# Mutations in a nanobody designed against MerR

Target, the regulatory protein MerR from Planctomycetia (possibly a single domain): MTELQNIEERLARIEDVLQSLQLPKKEKYFYSTAEVAERLGLSQWYVRRLCALGEIKAEKHPENGRFLIPAKEVQRIESRRDALK

Starting nanobody (VHH): EVQLVESGGGLVQPGGSLRLSCAASGFTISTYGMAWFRQAPGKEREFVAESGGDGRTFYGASVVGRFTMSRDDSKNTVYLQMNSLRAEDTAVYYCAAQSENSETDEYDYWGQGTLVTVSS

The two are predicted to dock like this:
């Protein structure tokens, strides 16, 4: 029956999503400017300036305005570490 | 009492130069990012330059190559050398200070500004 095949495809898709959510992640979802600075060996001022200029794509915390740097952005920055000198 | 006092503004012809100073008191600039901003009438405040204690300096795209920021920690003062001035550089120039440990892009202290007018 075509409907049973559709249900099986939807379940497989849901299983893929659930497995991606269950993958063990040892790193944070977000990093502070201080944490990124320490990780990269840069001054916190420099990291914060790059966030403000948009060179580091960061979000701002809605309550206090602190920069929150997504883990994916940190990975991108680490692959380009020497370019940030 | 914390203060940032800008000086050196004035009237200058296009192509001319001015040097602005910002003297800080009530805190030591060595542990602060020091910045220059400007605001022209009817416009939003625009980033001009910033210097950190790590020796790096950044410039806004509109002034890079024409302006040079420097700091003298022993005099607790920062400077902005403005060369090749244009009419669009006319603005009130503000000095600002932000602790190097700040987690935001907000500045702790602001000066009252010095007016620069570039007019033929």
């Amino acid at each position: 029956m075509t409907e049973l095949q559709n249900i099986e495809e939807r379940l497989a898709r849901i299983e893929d999503v659930l497995q991606s959510l269950q993958l063990p992640k040892k790193e944070k979802y977000f990093y502070s400017t201080a944490e990124v600075a320490e990780r990269l060996g840069l001054s916190q001022w420099y990291v914060r300036r790059l966030c403000a200029l948009g060179e580091i794509k960061a979000e701002k915390h809605p309550e206090n305005g602190r920069f929150l740097i997504p883990a994916k952005e940190v990975q991108r920055i680490e692959s380009r570490r020497d370019a940030l000198k | 009492e914390v203060q940032l006092v800008e000086s050196g503004g004035g009237l200058v012809q296009p192509g001319g130069s001015l040097r602005l100073s910002c003297a800080a008191s009530g805190f030591t600039i060595s542990t602060y990012g020091m910045a220059w901003f400007r605001q022209a009438p009817g416009k939003e405040r625009e980033f001009v330059a910033e210097s950190g204690g790590d020796g790096r300096t950044f410039y806004g795209a509109s002034v890079v190559g024409r302006f040079t920021m420097s700091r003298d920690d022993s005099k607790n003062t920062v400077y902005l050398q403005m060369n090749s001035l244009r009419a669009e550089d006319t603005a009130v120039y503000y000095c600002a200070a932000q602790s190097e440990n700040s987690e935001t892009d907000e500045y702790d202290y602001w000066g009252q500004g010095t007016l620069v007018t570039v007019s033929s």

The site on MerR centres on a helical stretch carrying Gln44, Trp45, Tyr46, Arg48, Arg49 and Leu53, and extends to Lys60, Gly65, Arg66 and Phe67 in the strands. The starting nanobody meets the helix with CDR2 and framework residue Phe47, while CDR3 reaches both helix and strands. Residues are numbered sequentially along each chain, not by an antibody scheme.

All structures are models, and every gain, loss or retention of binding is computed rather than measured. Each step mutates the parent, the best nanobody up to that point.

## Step 1: S99D

With S99D in CDR3, predicted affinity is essentially unchanged. Ser99 hydrogen-bonds to target Arg48 through its backbone, whereas Asp99 only grazes that residue. The added negative charge finds no salt bridge, and the parent is kept.

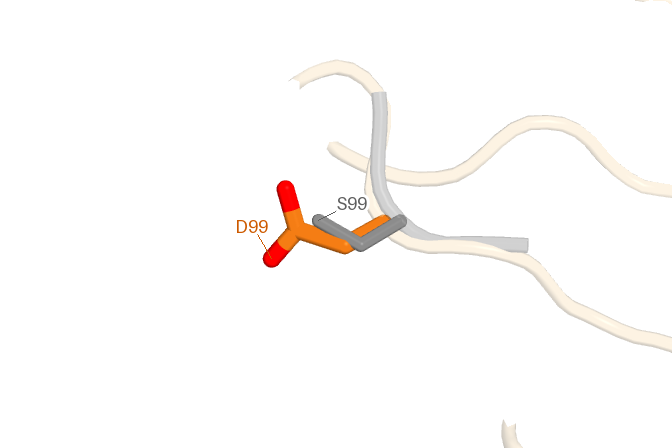
S99D, with no target residue near enough to draw; close-ups show old side chains in gray, new ones in orange and target residues in blue. Only one of the repeated predictions is pictured each time, with dashes for its possible hydrogen bonds; the discussion ignores those that don't recur across predictions.

## Step 2: S99A and Y107W

The CDR3 pair S99A and Y107W leaves predicted affinity about level. Ala99 keeps the backbone bond to target Arg48, which needs no serine hydroxyl. Trp107 loses the tyrosine's hydrogen bond to target Arg49, while the nanobody's Glu100 gains packing on target Trp45. These changes may offset each other, and neither mutation is retained.

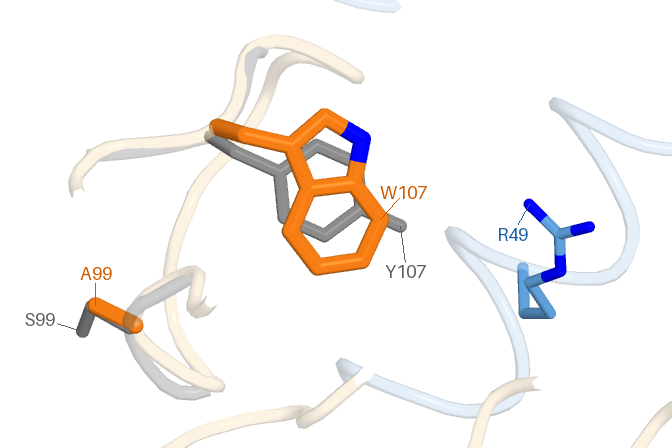
S99A and Y107W, shown with target Arg49.

## Step 3: F58Q and D105Y

Combining F58Q in CDR2 with D105Y in CDR3 lowers predicted affinity. In the parent, Phe58 lies against target Trp45, Tyr46, Arg49, Leu50 and Leu53, while Asp105 forms a salt bridge with Lys60 and rests on Phe67. The variant cannot be placed reliably. Losing either the nonpolar ring or the charge pair could be responsible.

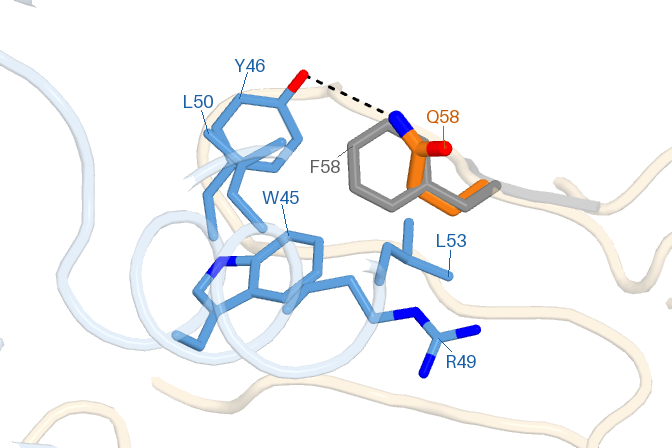
F58Q beside target Trp45, Tyr46, Arg49, Leu50 and Leu53.

## Step 4: F58L and T104I

Predicted affinity falls with F58L and T104I, and the binding mode is uncertain. Leucine keeps position 58 hydrophobic but changes its shape. Isoleucine removes the hydroxyl of CDR3 Thr104, which sits against target Gly65 and Arg66 and bonds to Arg48 through its backbone. The two effects cannot be separated.

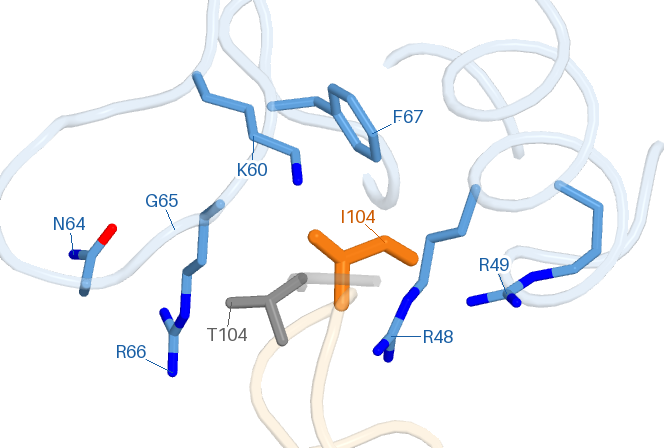
T104I among target residues including Arg48, Gly65 and Arg66.

## Step 5: G52L and D105Y

G52L in CDR2, together with D105Y, reduces predicted affinity and yields no dependable model of the complex. Gly52 only brushes target Trp45, so leucine adds bulk where there was no side chain. Tyr105 again removes the charge that pairs with target Lys60.

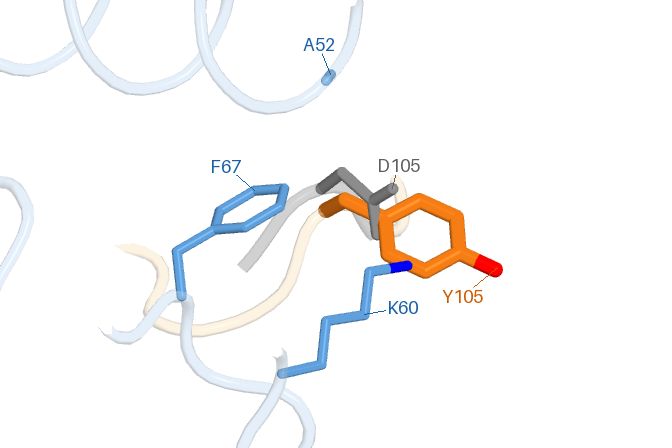
D105Y, overlaid on the parent's pose, with target Ala52, Lys60 and Phe67.

## Step 6: E50M and G52L

With E50M and G52L, both in CDR2, predicted affinity falls and the pose is unresolved. The parent's Glu50 packs against and hydrogen-bonds to target Trp45, and forms a salt bridge with Arg49. Methionine could supply packing but not the charge, although Leu52 may equally account for the loss.

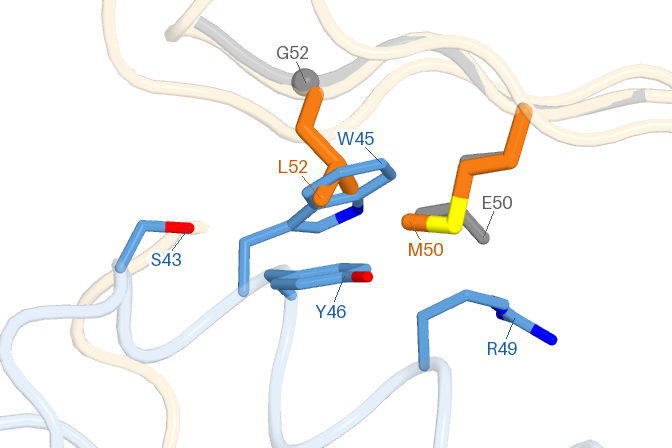
E50M and G52L, overlaid on the parent's pose, near target Trp45 and Arg49.

## Step 7: G33I and E103R

G33I in CDR1 and E103R in CDR3 lower predicted affinity, leaving no reliable pose. Gly33 lies at the edge of target Trp45. Glu103 hydrogen-bonds to target Thr33 and Gln44, packs on Arg66 and pairs backbone to backbone with Phe67. Charge reversal beside Arg66 and crowding by isoleucine are both plausible causes.

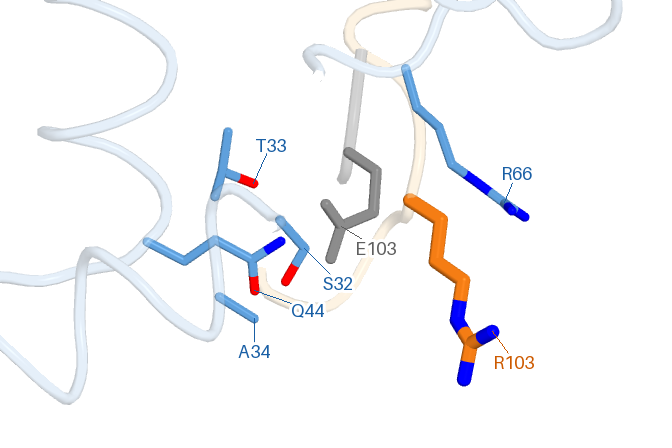
E103R with target Thr33, Gln44 and Arg66 among its neighbours.

## Step 8: G52L

On its own, G52L makes predicted affinity fall, again without a trustworthy pose. Glycine's light contact with target Trp45 apparently does not signal room to fill: leucine may collide with the ring or distort CDR2. This mutation could suffice to explain steps 5 and 6, which therefore say little about D105Y or E50M.

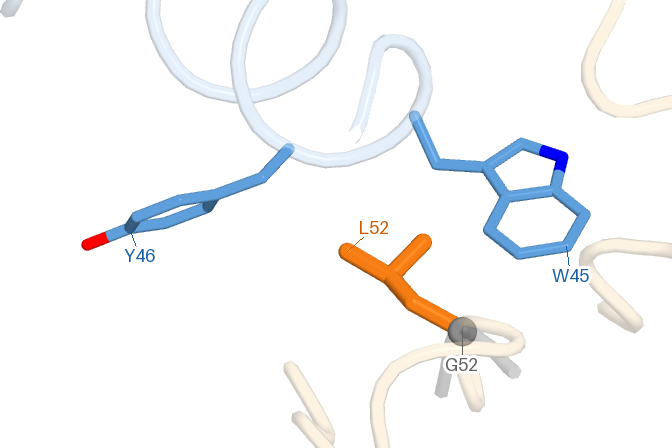
G52L next to target Trp45 and Tyr46.

## Step 9: G33R

Predicted affinity falls with G33R alone, and the nanobody has no settled placement. A long, positive side chain replaces a glycine that just reaches target Trp45. It may be too large, or be repelled by nearby target Arg48. The starting design remains the parent.

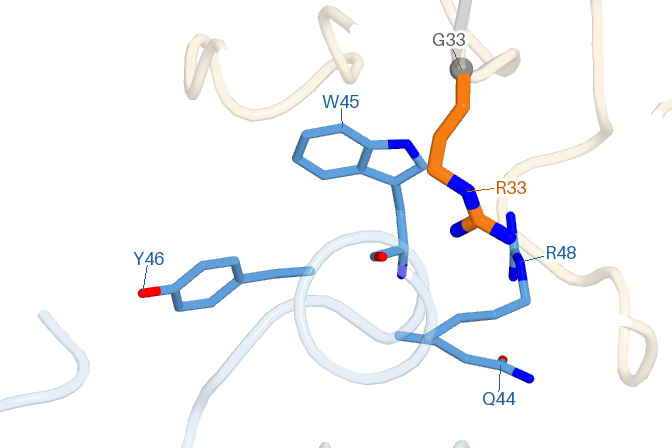
G33R, overlaid on the parent's pose, with target Gln44, Trp45, Tyr46 and Arg48.

## Step 10: Q98L and E100L

Q98L and E100L in CDR3 raise predicted affinity. Leu98 gives up the glutamine's hydrogen bond to target Arg48 but still packs against it. Position 100 trades a backbone bond to Arg48 for leucine packing on Trp45.

Elsewhere, the nanobody's Glu50 gains a salt bridge with Arg48, while Asp54 loses its packing on target Ser43 and Thr104 its backbone bond to Arg48. Nonpolar cover for the tryptophan and the new charge pair probably outweigh these losses, though neither leucine can be credited separately. This variant becomes the parent.

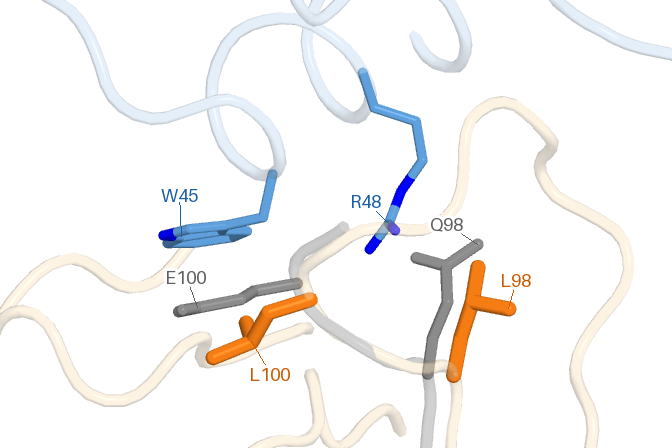
Q98L and E100L with target Trp45 and Arg48.

## Step 11: R56T and F58D

With R56T and F58D in CDR2, predicted affinity falls sharply and no convincing pose emerges. Arg56 packs on target Trp45 and Tyr46, which the shorter threonine may not reach. Aspartate puts a charge where Phe58 meets a largely nonpolar surface. Either could undermine packing on the helix.

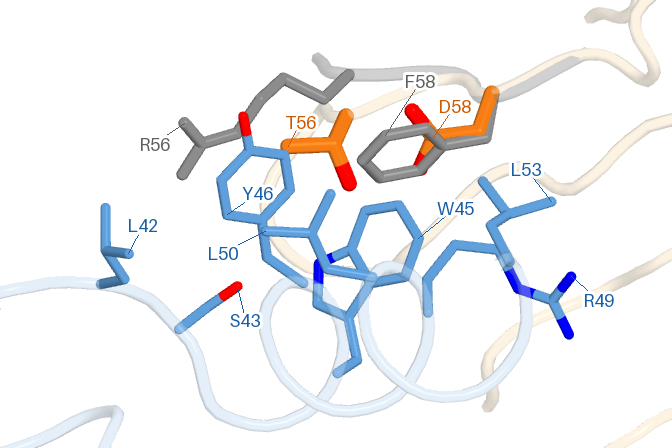
R56T and F58D, overlaid on the parent's pose, with target residues including Trp45, Tyr46 and Arg49.

## Step 12: G33A and N101D

Predicted affinity rises with G33A and N101D. Gly33 has no persistent contact in this parent, whereas Ala33 lightly touches target Trp45 and Arg48. In CDR3, Asp101 preserves the backbone bond to target Gln44, and Glu103 gains a hydrogen bond to the backbone of target Ala34.

A methyl group may fit where isoleucine and arginine would not, and aspartate may suit the positively charged site, but their contributions are not isolated. Both mutations are carried forward.

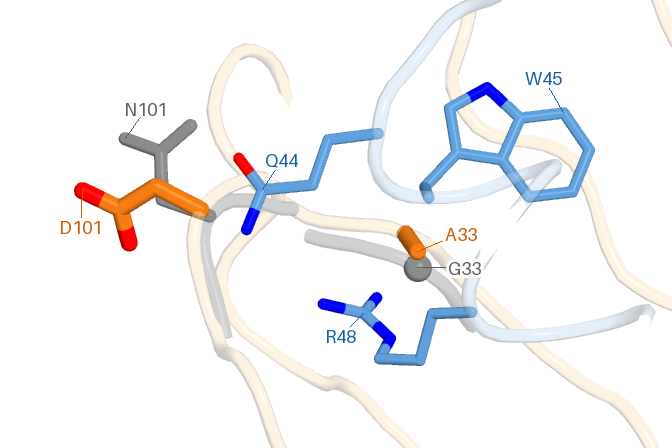
G33A and N101D with target Gln44, Trp45 and Arg48.

## Step 13: F58I and L98F

F58I with L98F causes a large fall in predicted affinity, and the complex cannot be modelled with confidence. Phe58 now contacts target Tyr46, Arg49, Leu50 and Leu53, while Leu98 packs on Arg48. Both replacements are hydrophobic, suggesting a problem of shape, from either branching at 58 or a bulky ring at 98.

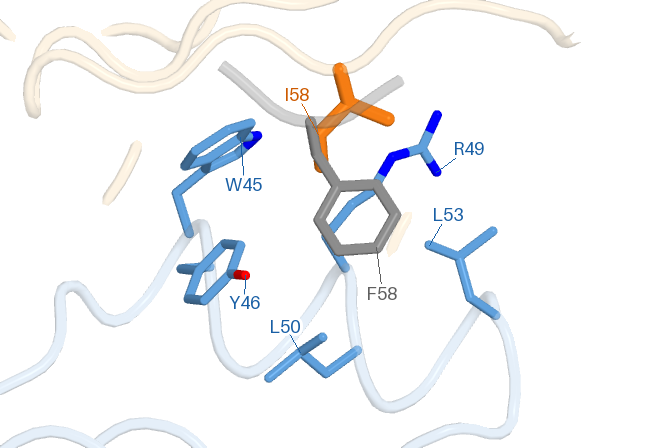
F58I facing target Trp45, Tyr46, Arg49, Leu50 and Leu53.

## Step 14: S51D and L98F

Predicted affinity falls steeply with S51D and L98F, with no reliable pose. Ser51 in CDR2 makes only marginal contact with target Trp45, and a charge there may disturb the nanobody itself. Phe98 is shared with the previous step, which makes crowding at target Arg48 a suspect, though an unproven one.

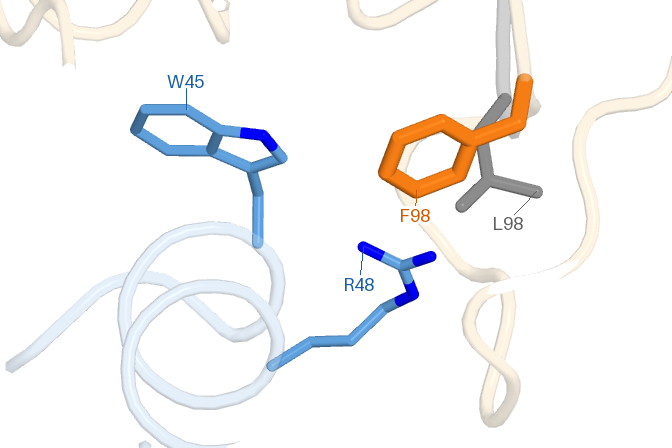
L98F near target Trp45 and Arg48.

## Step 15: F58E and D101L

F58E and D101L greatly lower predicted affinity and leave the placement undefined. Glutamate brings a charge to the patch around target Tyr46, Leu50 and Leu53. Leucine could in principle keep the backbone bond from position 101 to target Gln44, but might reshape CDR3. Either may contribute.

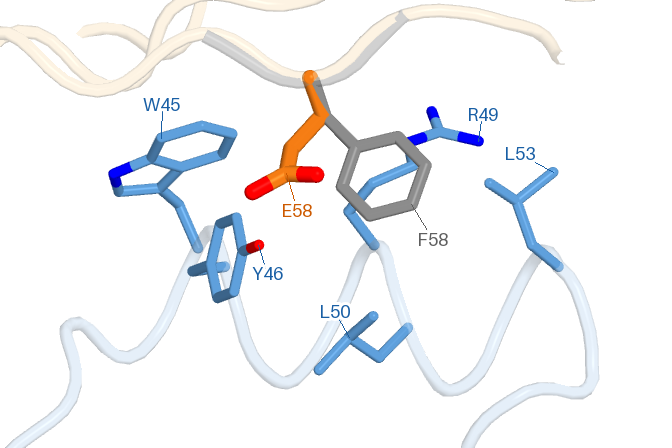
F58E, overlaid on the parent's pose, with target Trp45, Tyr46, Arg49, Leu50 and Leu53.

## Step 16: G52I

The single mutation G52I sends predicted affinity sharply down. As with leucine, replacing the glycine beside target Trp45 gives no dependable pose. Both results suggest that this position lacks the space, or the backbone geometry, for a large side chain.

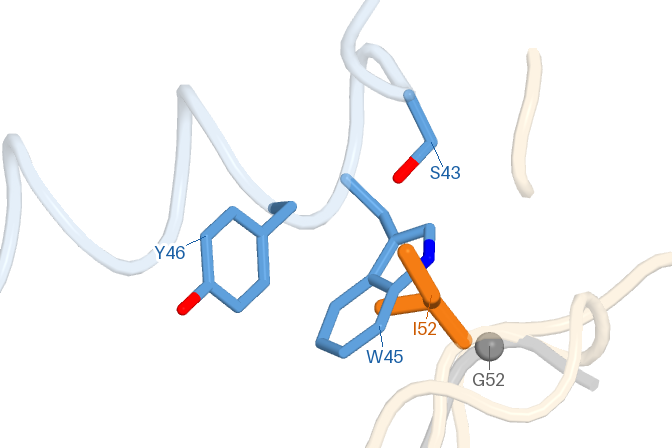
G52I, overlaid on the parent's pose, with target Ser43, Trp45 and Tyr46.

## Step 17: L98E and Y107F

With L98E and Y107F, predicted affinity falls substantially. Glu98 still packs on target Arg48 and adds a salt bridge to it, while Phe107, lacking the hydroxyl, loses the hydrogen bond to Arg49. Nanobody Ala33 and Glu50 gain contacts with target Trp45, and Asp54 with Ser43. However, Phe47 loses packing on Arg49, Asp54 its bond to Trp45, and Glu103 its bond to Ala34.

The contacts do not readily explain so large a fall, especially as Tyr107 was replaced without net loss in step 2. The cost of stripping water from Glu98 may play a part. The parent is unchanged.

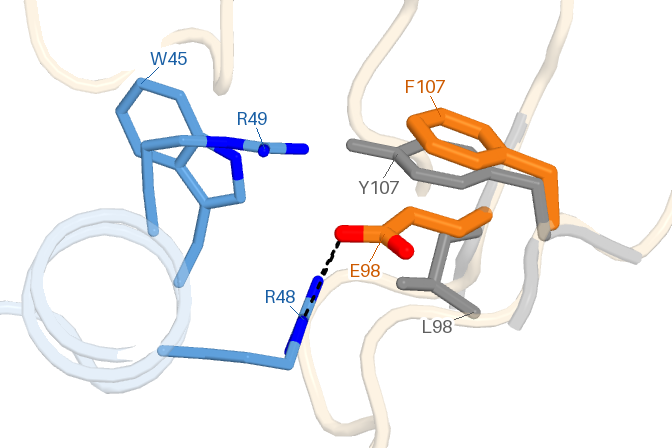
L98E and Y107F with target Trp45, Arg48 and Arg49.

## Step 18: F58P

F58P produces a large rise in predicted affinity. Phe58 contacts target Tyr46, Arg49, Leu50 and Leu53; Pro58 leaves the two leucines and packs on Trp45, Tyr46 and Arg49. Nanobody Tyr107 gains a hydrogen bond to Arg48, while Ser99 loses its backbone bond to Arg48 and Ser102 those to Gln44 and Arg48.

Proline's compact ring often packs well against aromatic faces, and it may also stiffen the backbone. Such a specific fit would be consistent with the losses seen with glutamine, leucine, aspartate, isoleucine and glutamate here, although each of those came with a second mutation. F58P is retained.

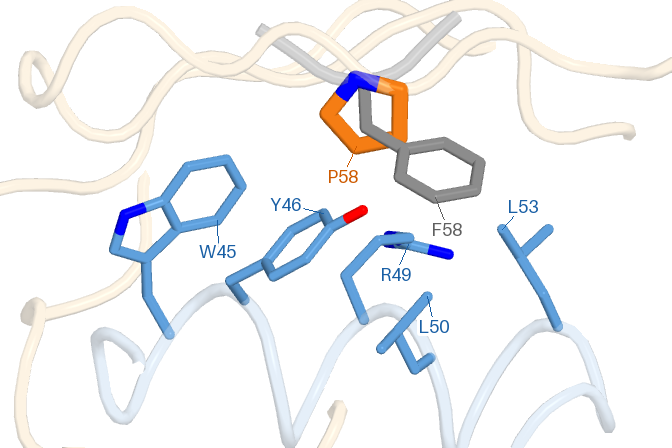
F58P with target Trp45, Tyr46, Arg49, Leu50 and Leu53.

## Final design

The best design carries G33A, F58P, Q98L, E100L and N101D. Its interface is confidently modelled, and its predicted affinity is far above that of the starting nanobody.

Final sequence: EVQLVESGGGLVQPGGSLRLSCAASGFTISTYAMAWFRQAPGKEREFVAESGGDGRTPYGASVVGRFTMSRDDSKNTVYLQMNSLRAEDTAVYYCAALSLDSETDEYDYWGQGTLVTVSS

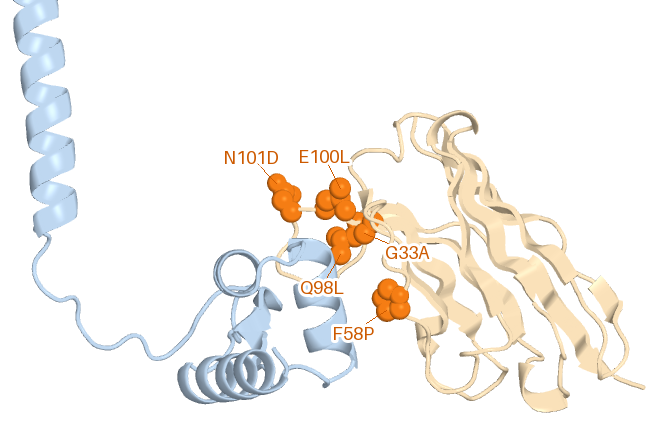
The final complex, with the target in pale blue, the nanobody in pale orange and the mutated side chains as orange spheres.

## What the predictions favor

The predictions favor close packing around target Trp45 and Tyr46. Nanobody Pro58 and Arg56 contact both rings, while Glu50, Asp54 and Leu100 also cover Trp45. Proline at 58 is the only individually demonstrated gain. Target Arg48 and Arg49 are served by a mixture of chemistry: an acid at nanobody position 50, the hydroxyl of Tyr107, and nonpolar packing from Leu98 and Phe47.

At the margins, nanobody Asp54 hydrogen-bonds to target Ser43, and the Asp101 backbone to Gln44. Glu103 and Thr104 lie along the target strand at Gly65 to Phe67, and Asp105 pairs with Lys60. These contacts persist, but their individual worth is untested.

The models favor keeping the nanobody small near Trp45, with glycine at 52 and alanine at 33. The clearest things to avoid are leucine or isoleucine at 52 and arginine at 33. Polar residues at 58 and phenylalanine or glutamate at 98 are also suspect, on the weaker evidence of paired mutations. Acids added at 98 or 99 bring no predicted gain in the variants tried, so the target's positive charge alone is a poor guide to side-chain choice.